# An antibody Fv against nitrogen assimilation regulatory protein

The target was the nitrogen assimilation regulatory protein from Fundidesulfovibrio.

Target sequence: MATAASNPPTVILADRNRHIRELLAREFAREGYAVKGCGLGREAALLAAAEGDILVVDGELPDMDAGRVVSEVRRVRPGLPVAVYAHEEDEARPCLGQPMVFYVPKRDDPAGLVKAVLEALRARPTGPAG

Starting Fv: VH: EVQLVESGGGLVQPGGSLRLSCAASGFSLSLKEIHWVRQAPGKGLEWVGWIFFYDGYTDYADSVKGRFTISADTSKNTAYLQMNSLRAEDTAVYYCARLRNRRDYWGQGTLVTVSS VL: DIQMTQSPSSLSASVGDRVTITCRASQDIDDVVAWYQQKPGKAPKLLIYSLDNLKSGVPSRFSGSGSGTDFTLTISSLQPEDFATYYCQQEGEDPSTFGQGTKVEIK

In silico complex, binder last:
């Protein structure tokens, strides 16, 4: 018997621009995800430390590098998947050596991000192996 | 790298219209934002508006809302600022820029003079 | 819109002086403030982003500080190339807005 009290996964979404955050949130919501958005890396680190099933962090946040956000989250949640959404892989490269961190390229439309998040969530461990 | 080059500035009479261009290179515009910022002679910087190239979303400063329109042609990597019902106080150097990023870029500016 | 009020509007200083420029936001902006330098006939140049982060290639004599609504740009020892106009900018809320500028002139 499965308990479905919070069935949809929660995406913590960090992007500086409110219009872009809302656009991405609508794309995720259309696919059944819950979204909590923020505009700063400091906020993203706090939210993702406390909740969420995946962190999506923009490569160009105004206050800190994605690597710093990942580092802060990993102190309290070492297994949380993180997607770094960036135009070039080298914007994500400093943090790609950490477990469960994925580069997602900003390409023609946001459908690629939604697909990458789904794949990352399917790959995560489902619970204690015992 | 990103390069931004403005063009289309010039002398125009009050009530007239002018279209500025901002040619961008060195990146794909599809998930990028471009801002317009102006500076009147001897004055400070004033944000004018912006466009998000993916969906064409725009927003404007109150001082120009209803008179200015920002648009984009992704096939030409170019943003446009259409200025209508021009007033003397619109006289300024107009810059296009990527703002709100640690890697912000500014064009060289193009002068618009609104005078009888 | 958030107003950014700079002071002073101008100041005169000598090479080697410590210069401070202040900027007050009309509301809390989560410390997301940037500082620009502009010389005549040139586009603005970013010096400091997100309160106190120096952009690559900017001399260490420039520093930013503050919190809440009050922010400061400091030049610890003014150099001849630092005579310019300086602007603060808030990037915490749309629309992004600028202070009116502070002109730093040679004494």
């Amino acid at each position: 018997m499965a308990t479905a009290a919070s069935n949809p996964p929660t995406v913590i979404l960090a992007d500086r621009n409110r219009h872009i955050r809302e656009l991405l949130a609508r794309e995720f919501a259309r696919e059944g995800y819950a979204v909590k958005g923020c505009g700063l890396g400091r906020e993203a680190a706090l939210l993702a430390a406390a909740e969420g099933d995946i962190l999506v962090v923009d490569g160009e946040l105004p206050d800190m590098d994605a690597g710093r956000v990942v580092s802060e989250v990993r102190r309290v949640r070492p297994g949380l998947p993180v997607a770094v959404y960036a135009h070039e892989e080298d914007e994500a490269r400093p943090c790609l050596g950490q477990p469960m961190v994925f580069y997602v390229p900003k390409r023609d439309d946001p459908a690629g991000l939604v697909k990458a998040v789904l794949e990352a969530l399917r790959a995560r461990p489902t619970g204690p192996a015992g | 790298e990103v390069q931004l080059v403005e063009s289309g500035g010039g002398l125009v009479q009050p009530g007239g219209s002018l279209r500025l261009s901002c040619a961008a290179s060195g990146f794909s515009l599809s998930l990028k934002e471009i801002h317009w910022v102006r500076q009147a002679p001897g004055k400070g910087l004033e944000w004018v508006g912006w466009i998000f190239f993916y969906d064409g979303y725009t927003d404007y400063a109150d001082s120009v809302k209803g008179r200015f329109t920002i648009s984009a042609d992704t096939s030409k990597n170019t943003a446009y600022l259409q200025m209508n019902s021009l007033r003397a106080e619109d006289t300024a150097v107009y810059y296009c820029a990527r703002l709100r990023n640690r890697r912000d870029y500014w064009g060289q500016g193009t002068l618009v003079t609104v005078s009888s | 819109d958030i107003q950014m009020t700079q002071s002073p509007s101008s100041l005169s200083a000598s090479v080697g002086d410590r210069v401070t420029i202040t900027c007050r936001a009309s509301q809390d902006i989560d410390d997301v403030v940037a500082w620009y330098q502009q010389k005549p006939g040139k586009a603005p140049k970013l010096l400091i982003y997100s309160l106190d982060n120096l952009k690559s290639g900017v001399p260490s004599r420039f520093s930013g500080s503050g919190s809440g609504t009050d922010f400061t740009l400091t030049i610890s020892s003014l150099q001849p190339e630092d005579f310019a106009t300086y602007y603060c900018q808030q990037e915490g809320e749309d629309p992004s807005t600028f202070g009116q500028g502070t002109k730093v002139e040679i004494k």

All structures and outcomes here were computed, and none was measured in an experiment.

## The heavy-chain loops near His87

The first variant changed H:Ser30 to Tyr, H:Trp50 to Phe, H:Phe52 to Met and H:Arg100 to Leu (H: and L: mark the binder's heavy and light chains, each numbered sequentially; target residues have no prefix). The serine had grazed Arg107 and Asp108, the aromatics had covered Asn17, His19 and Ile20, and the arginine had sat near the like-charged Arg16. The modelled interaction became much weaker. H:Tyr30 hydrogen-bonded to the target's backbone and H:Leu100 met Arg16, but H:Phe50 and H:Met52 both left His19. Lost aromatic cover may have outweighed the gains, though no edit was isolated.

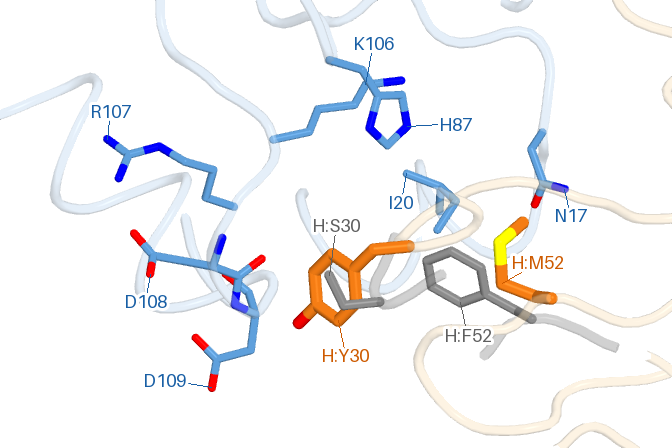
H:Ser30 to Tyr and H:Phe52 to Met, with old side chains gray, new ones orange, and target residues including Asn17, Ile20 and Asp108 blue. Throughout, dashed lines are the polar contacts of just the one model drawn; only those that persist from model to model count as bonds in the text.

Again from the starting design, H:Lys32 to Arg replaced a residue that lay against His87 and hydrogen-bonded to it. This was predicted to be advantageous and gave the best design so far. The arginine stayed on His87 without the hydrogen bond, while H:Leu31 reached Asp109. Its flat guanidinium group may suit the histidine ring better than lysine's amine.

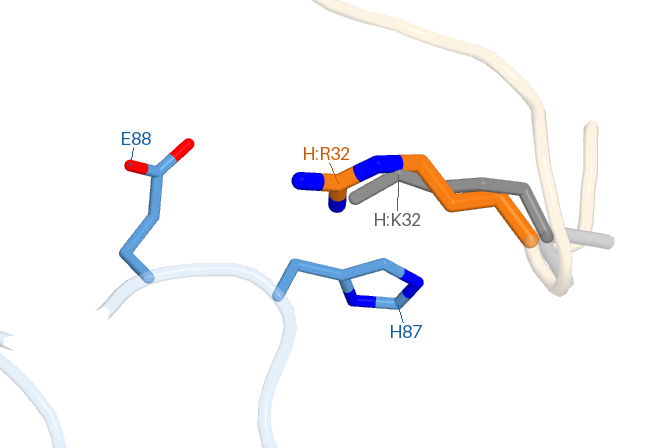
H:Lys32 to Arg beside His87 and Glu88.

## CDR-H2 and His19

With H:Arg32 carried forward, H:Tyr57 to Leu removed a ring that rested on His19, in a target helix. The modelled interaction weakened. Leucine still touched His19, but H:Trp50 lost Asn17, suggesting that the tyrosine also helped to seat its neighbours.

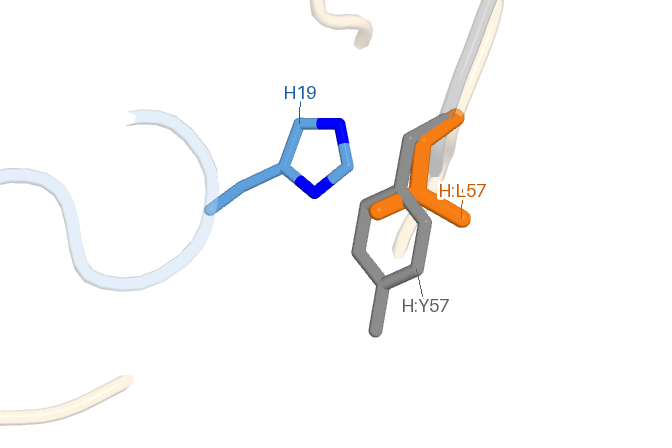
H:Tyr57 to Leu beside His19.

H:Tyr57 to Met put a flexible, unbranched chain at the same His19 contact. The edit was predicted to be damaging. Methionine reached the histidine, yet H:Trp50 again lost Asn17, so hydrophobic contact alone seemed insufficient.

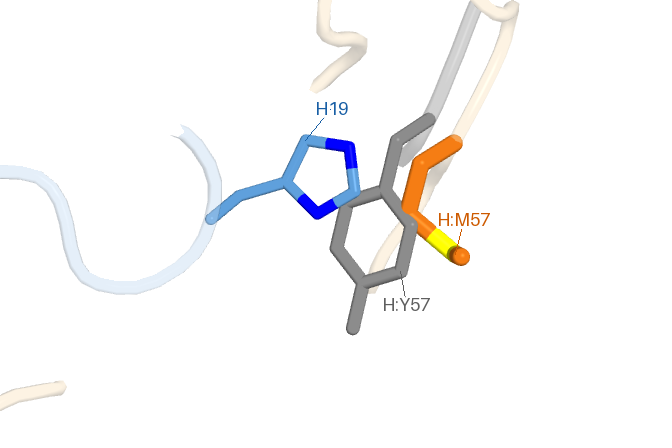
H:Tyr57 to Met beside His19.

The next variant combined H:Arg32 to Val, H:Trp50 to Thr, H:Tyr57 to His and L:Asp31 to Trp. The heavy-chain residues had covered His87, Asn17 and His19, and the aspartate had skimmed Arg42. Together the edits weakened the modelled interaction. Valine scarcely reached His87 and threonine made no lasting contact, while H:His57 kept His19 and L:Trp31 only brushed Arg42. The shorter side chains probably left too much surface uncovered, but the blame could not be apportioned.

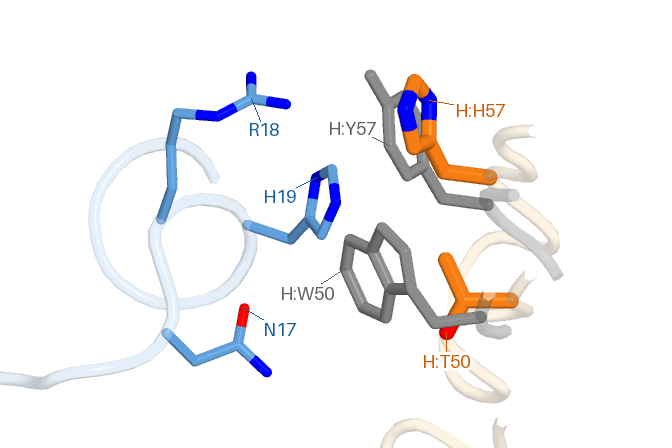
H:Tyr57 to His and H:Trp50 to Thr near Asn17, Arg18 and His19.

## CDR-H1 and the loop at Lys106

H:Leu31 to Met came with H:Thr58 to Ala, H:Arg103 to His and L:Leu51 to Ala. H:Leu31 had lain against Lys106, Arg107 and Asp109, and H:Arg103 had formed salt bridges with Glu60 and Asp90; the others had no stable contact. The set was predicted to be tolerated, without a clear gain, and was not kept. Methionine lay on Tyr85 and Lys106, histidine touched Glu60 without the salt bridges, and L:Asp31 paired with Arg42. Gains and losses may have cancelled.

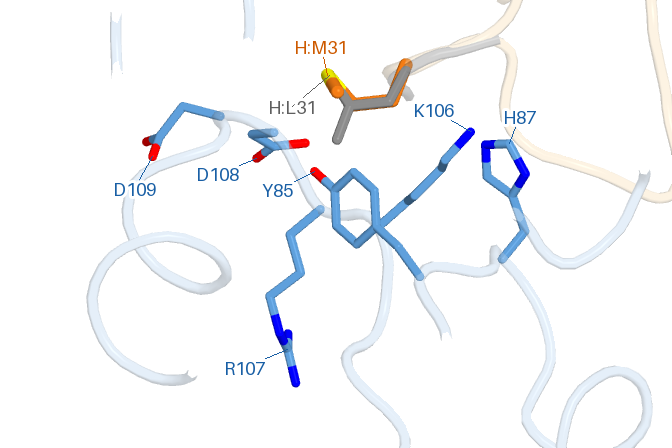
H:Leu31 to Met among Tyr85, His87 and Lys106 through Asp109.

H:Leu31 to Tyr changed only the leucine beside Lys106, Arg107 and Asp109. The modelled interaction grew stronger, and H:Tyr31 joined H:Arg32 in the best design so far. Tyrosine settled against Tyr85 and Lys106 and kept the backbone hydrogen bond to His87. Methionine had found the same partners, so the advantage may have come from a broad, rigid ring fitting them better.

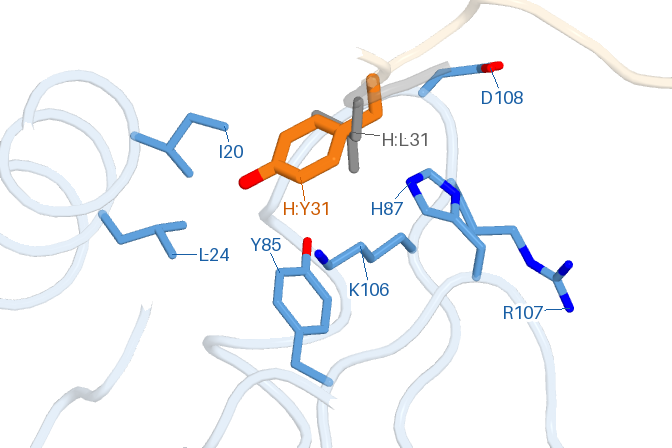
H:Leu31 to Tyr with surrounding residues including Ile20, Tyr85, His87 and Lys106.

## CDR-L3 and CDR-H3

L:Glu93 to Ser removed a charge that had no regular partner on the target. Predicted binding was essentially unchanged, and the edit was left behind. Serine only brushed Arg16, consistent with a peripheral position.

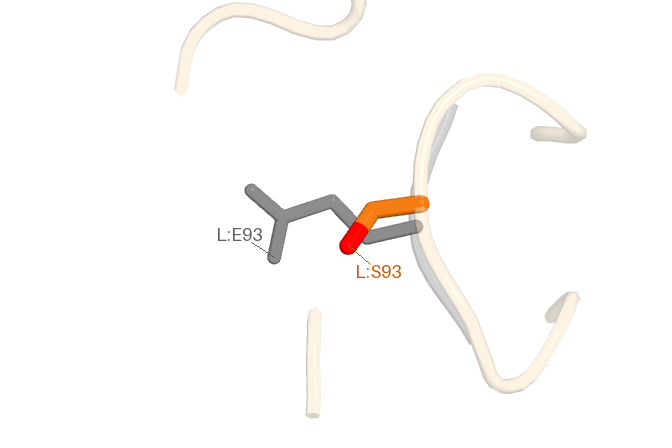
L:Glu93 to Ser, with no target residue near enough to draw.

H:Arg103 to His, now alone, replaced the residue that bridged to Glu60 and Asp90 and lay on Glu91. It was predicted to be tolerated, and the best design so far stood. Histidine hydrogen-bonded to Glu60 and stayed on Glu91, so this acidic patch apparently accepted a polar donor in place of a full charge.

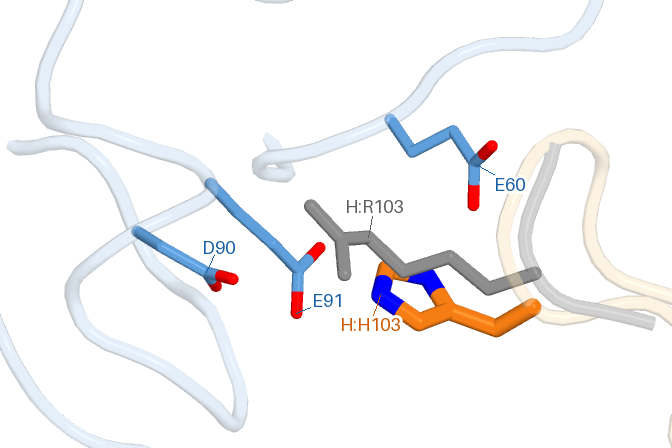
H:Arg103 to His facing Glu60, Asp90 and Glu91.

## CDR-H2 from His19 to Pro110

H:Tyr54 to Thr shortened a side chain that spanned Leu23, Asp108, Asp109 and Pro110. The result was a weaker modelled interaction. Threonine retained only Asp108 and Pro110, probably being too short to link that loop with Leu23 on the helix.

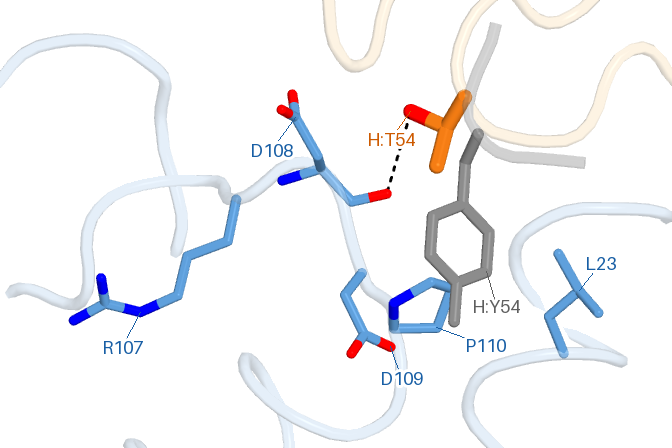
H:Tyr54 to Thr near Leu23 and Arg107 through Pro110.

H:Tyr57 to Leu returned to the His19 contact, this time with H:Tyr31 present. It was predicted to be severely damaging. Leucine held His19, but H:Trp50 lost that residue and H:Tyr31 shifted from Tyr85 toward Ile20, Pro110 and Leu113. The disturbance seemed to spread across both loops.

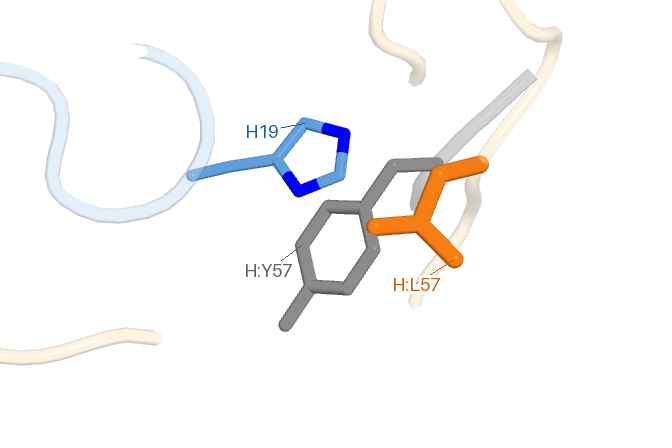
H:Tyr57 to Leu next to His19.

Another variant brought together H:Glu33 to Met, H:Tyr54 to Phe, H:Asp55 to His and L:Ser50 to Leu. The tyrosine had lain between Leu23 and the Pro110 loop, while the others had hydrogen-bonded to Asn17, His19 and the Asp63 backbone, respectively. The modelled interaction was far weaker. The Fv could not be placed reliably, so no new contacts could be read; the loss of polar partners was one possible cause.

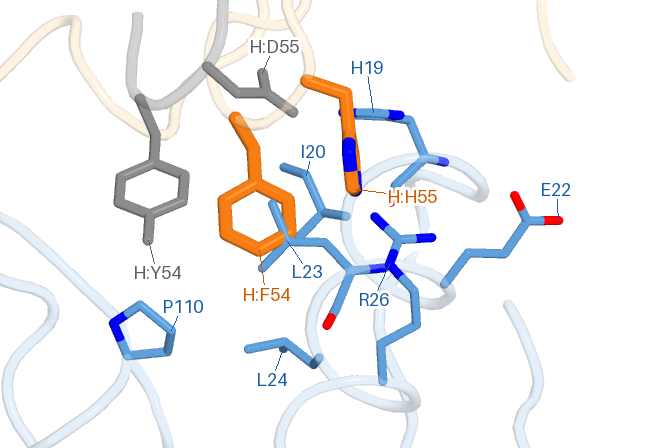
H:Tyr54 to Phe and H:Asp55 to His, overlaid on the earlier design's pose near His19, Leu23 and Pro110.

On its own, H:Tyr54 to Phe took just the hydroxyl from the ring touching Leu23 and Asp108 through Pro110. This was predicted to be highly damaging. Phenylalanine kept those neighbours except Asp108, and H:Arg103 lost Asp90 and Glu91. The hydroxyl may suit the acidic loop, but no hydrogen bond from it was seen, and the contacts did not explain so large a loss.

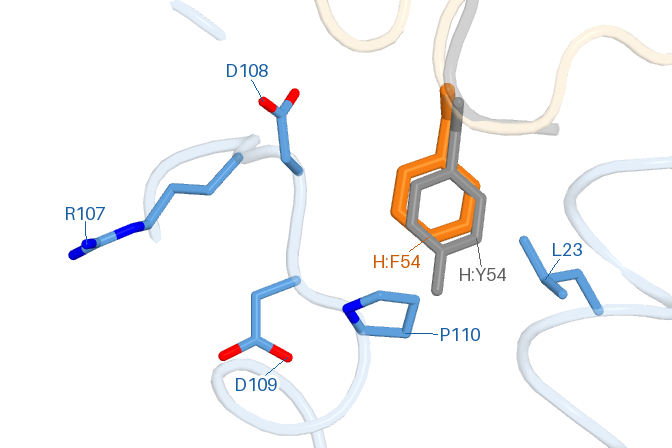
H:Tyr54 to Phe near Leu23 and Arg107 through Pro110.

H:Tyr57 to Asp exchanged the ring on His19 for a short carboxylate. The modelled interaction weakened sharply. Aspartate gained a hydrogen bond to His19, but H:Tyr31 lost both Tyr85 and its backbone bond to His87. A polar bond apparently could not replace the ring's support.

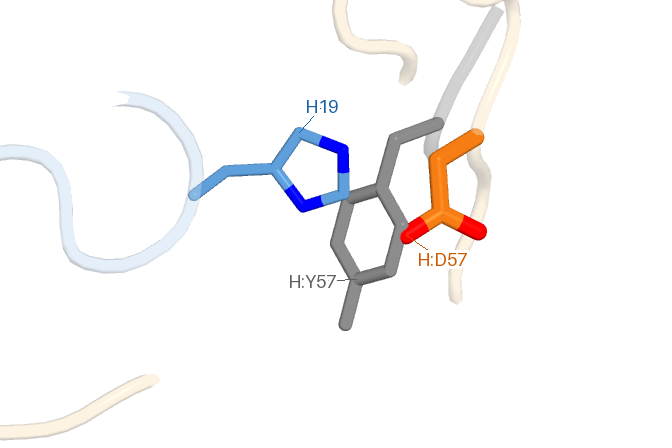
H:Tyr57 to Asp beside His19.

H:Tyr54 to Leu placed an aliphatic chain where tyrosine had joined Leu23 to the Pro110 loop. The predicted damage was large. Only the Pro110 contact survived, and together with the threonine and phenylalanine results this suggested a need for both ring and hydroxyl.

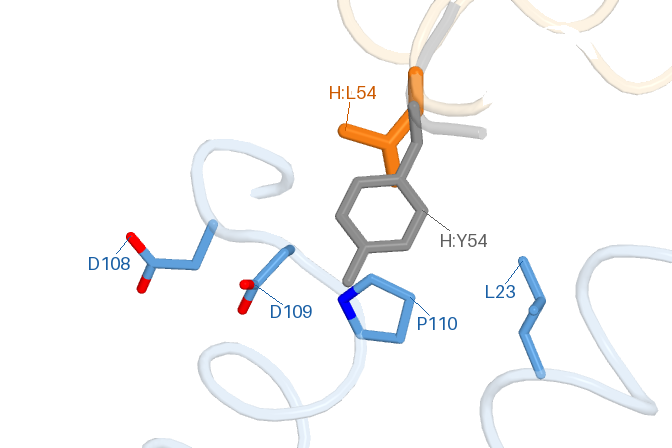
H:Tyr54 to Leu near Leu23, Asp108, Asp109 and Pro110.

## The light chain near Arg16 and Pro62

H:Arg103 to His was next combined with L:Val32 to Ala, L:Glu91 to Asn and L:Ser96 to Tyr. The arginine had paired with Glu60 and Asp90, and the valine had rested on Pro62; the glutamate had formed a salt bridge to Arg16, which the serine hardly reached. The modelled interaction strengthened, and all four edits entered the best design so far.

L:Asn91 hydrogen-bonded to Arg16 through both backbone and side chain, and L:Tyr96 bonded to it too. L:Ala32 stayed on Pro62, while H:His103 bonded to Asp90 and lay against Glu88 and Glu91. Since the histidine alone had been neutral, the network around Arg16 was a plausible source of the gain, although no light-chain edit here was tested separately.

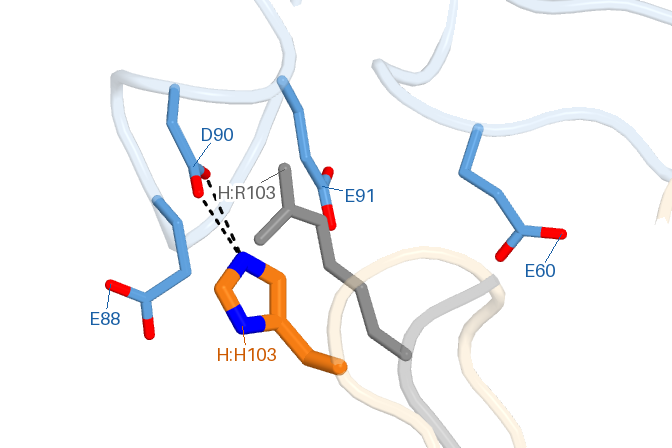
H:Arg103 to His among Glu60, Glu88, Asp90 and Glu91.

L:Ala32 to Glu lengthened and charged the small residue on Pro62. The modelled interaction became much weaker. Glutamate lay against Leu40 instead, and H:Tyr31 lost its packing against His87, Asp108 and Asp109. A carboxylate was probably ill suited to a nonpolar spot flanked by Glu60 and Asp63, and the edit was dropped.

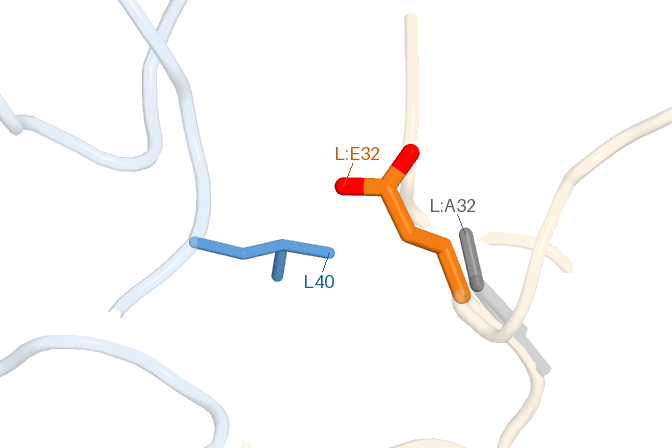
L:Ala32 to Glu near Leu40, with the previous binder overlaid on the new pose.

## The whole interface

The best design overall carried H:Leu31 to Tyr, H:Lys32 to Arg, H:Arg103 to His, L:Val32 to Ala, L:Glu91 to Asn and L:Ser96 to Tyr. Its interface was modelled with confidence, and its predicted interaction was far stronger than that of the starting Fv.

Final Fv: VH: EVQLVESGGGLVQPGGSLRLSCAASGFSLSYREIHWVRQAPGKGLEWVGWIFFYDGYTDYADSVKGRFTISADTSKNTAYLQMNSLRAEDTAVYYCARLRNRHDYWGQGTLVTVSS VL: DIQMTQSPSSLSASVGDRVTITCRASQDIDDAVAWYQQKPGKAPKLLIYSLDNLKSGVPSRFSGSGSGTDFTLTISSLQPEDFATYYCQQNGEDPYTFGQGTKVEIK

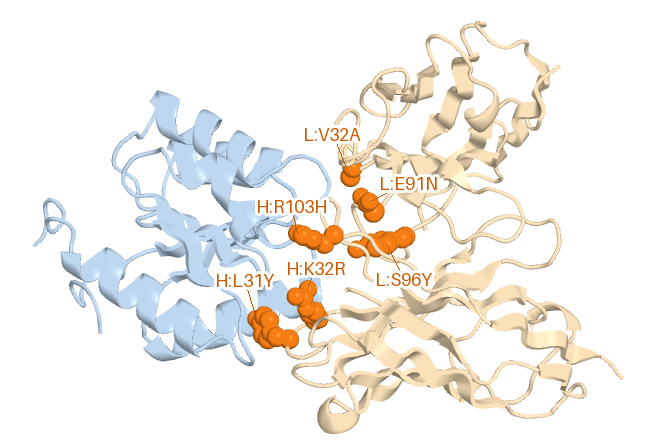
The final complex, with the target pale blue, the binder pale orange and side chains that differ from the start as orange spheres.

The predictions favored heavy-chain aromatics over the target's His19 helix and the nearby loops. H:Tyr54 between Leu23 and Pro110, and H:Tyr57 on His19, outperformed every replacement tried. H:Tyr31 against Tyr85 and Lys106, and H:Arg32 on His87, each helped as single edits. H:Trp50 and H:Phe52 also seemed worth keeping, though they were changed only in groups.

Elsewhere, the favored design offered Arg16 hydrogen-bonding partners at L:91 and L:96, kept a small nonpolar residue at L:32 on Pro62, and met the acidic patch with basic or polar CDR-H3 residues, with either Arg or His serving at H:103. The predictions argued against shrinking the CDR-H2 rings, removing the H:Tyr54 hydroxyl, or placing a carboxylate at H:57 or L:32.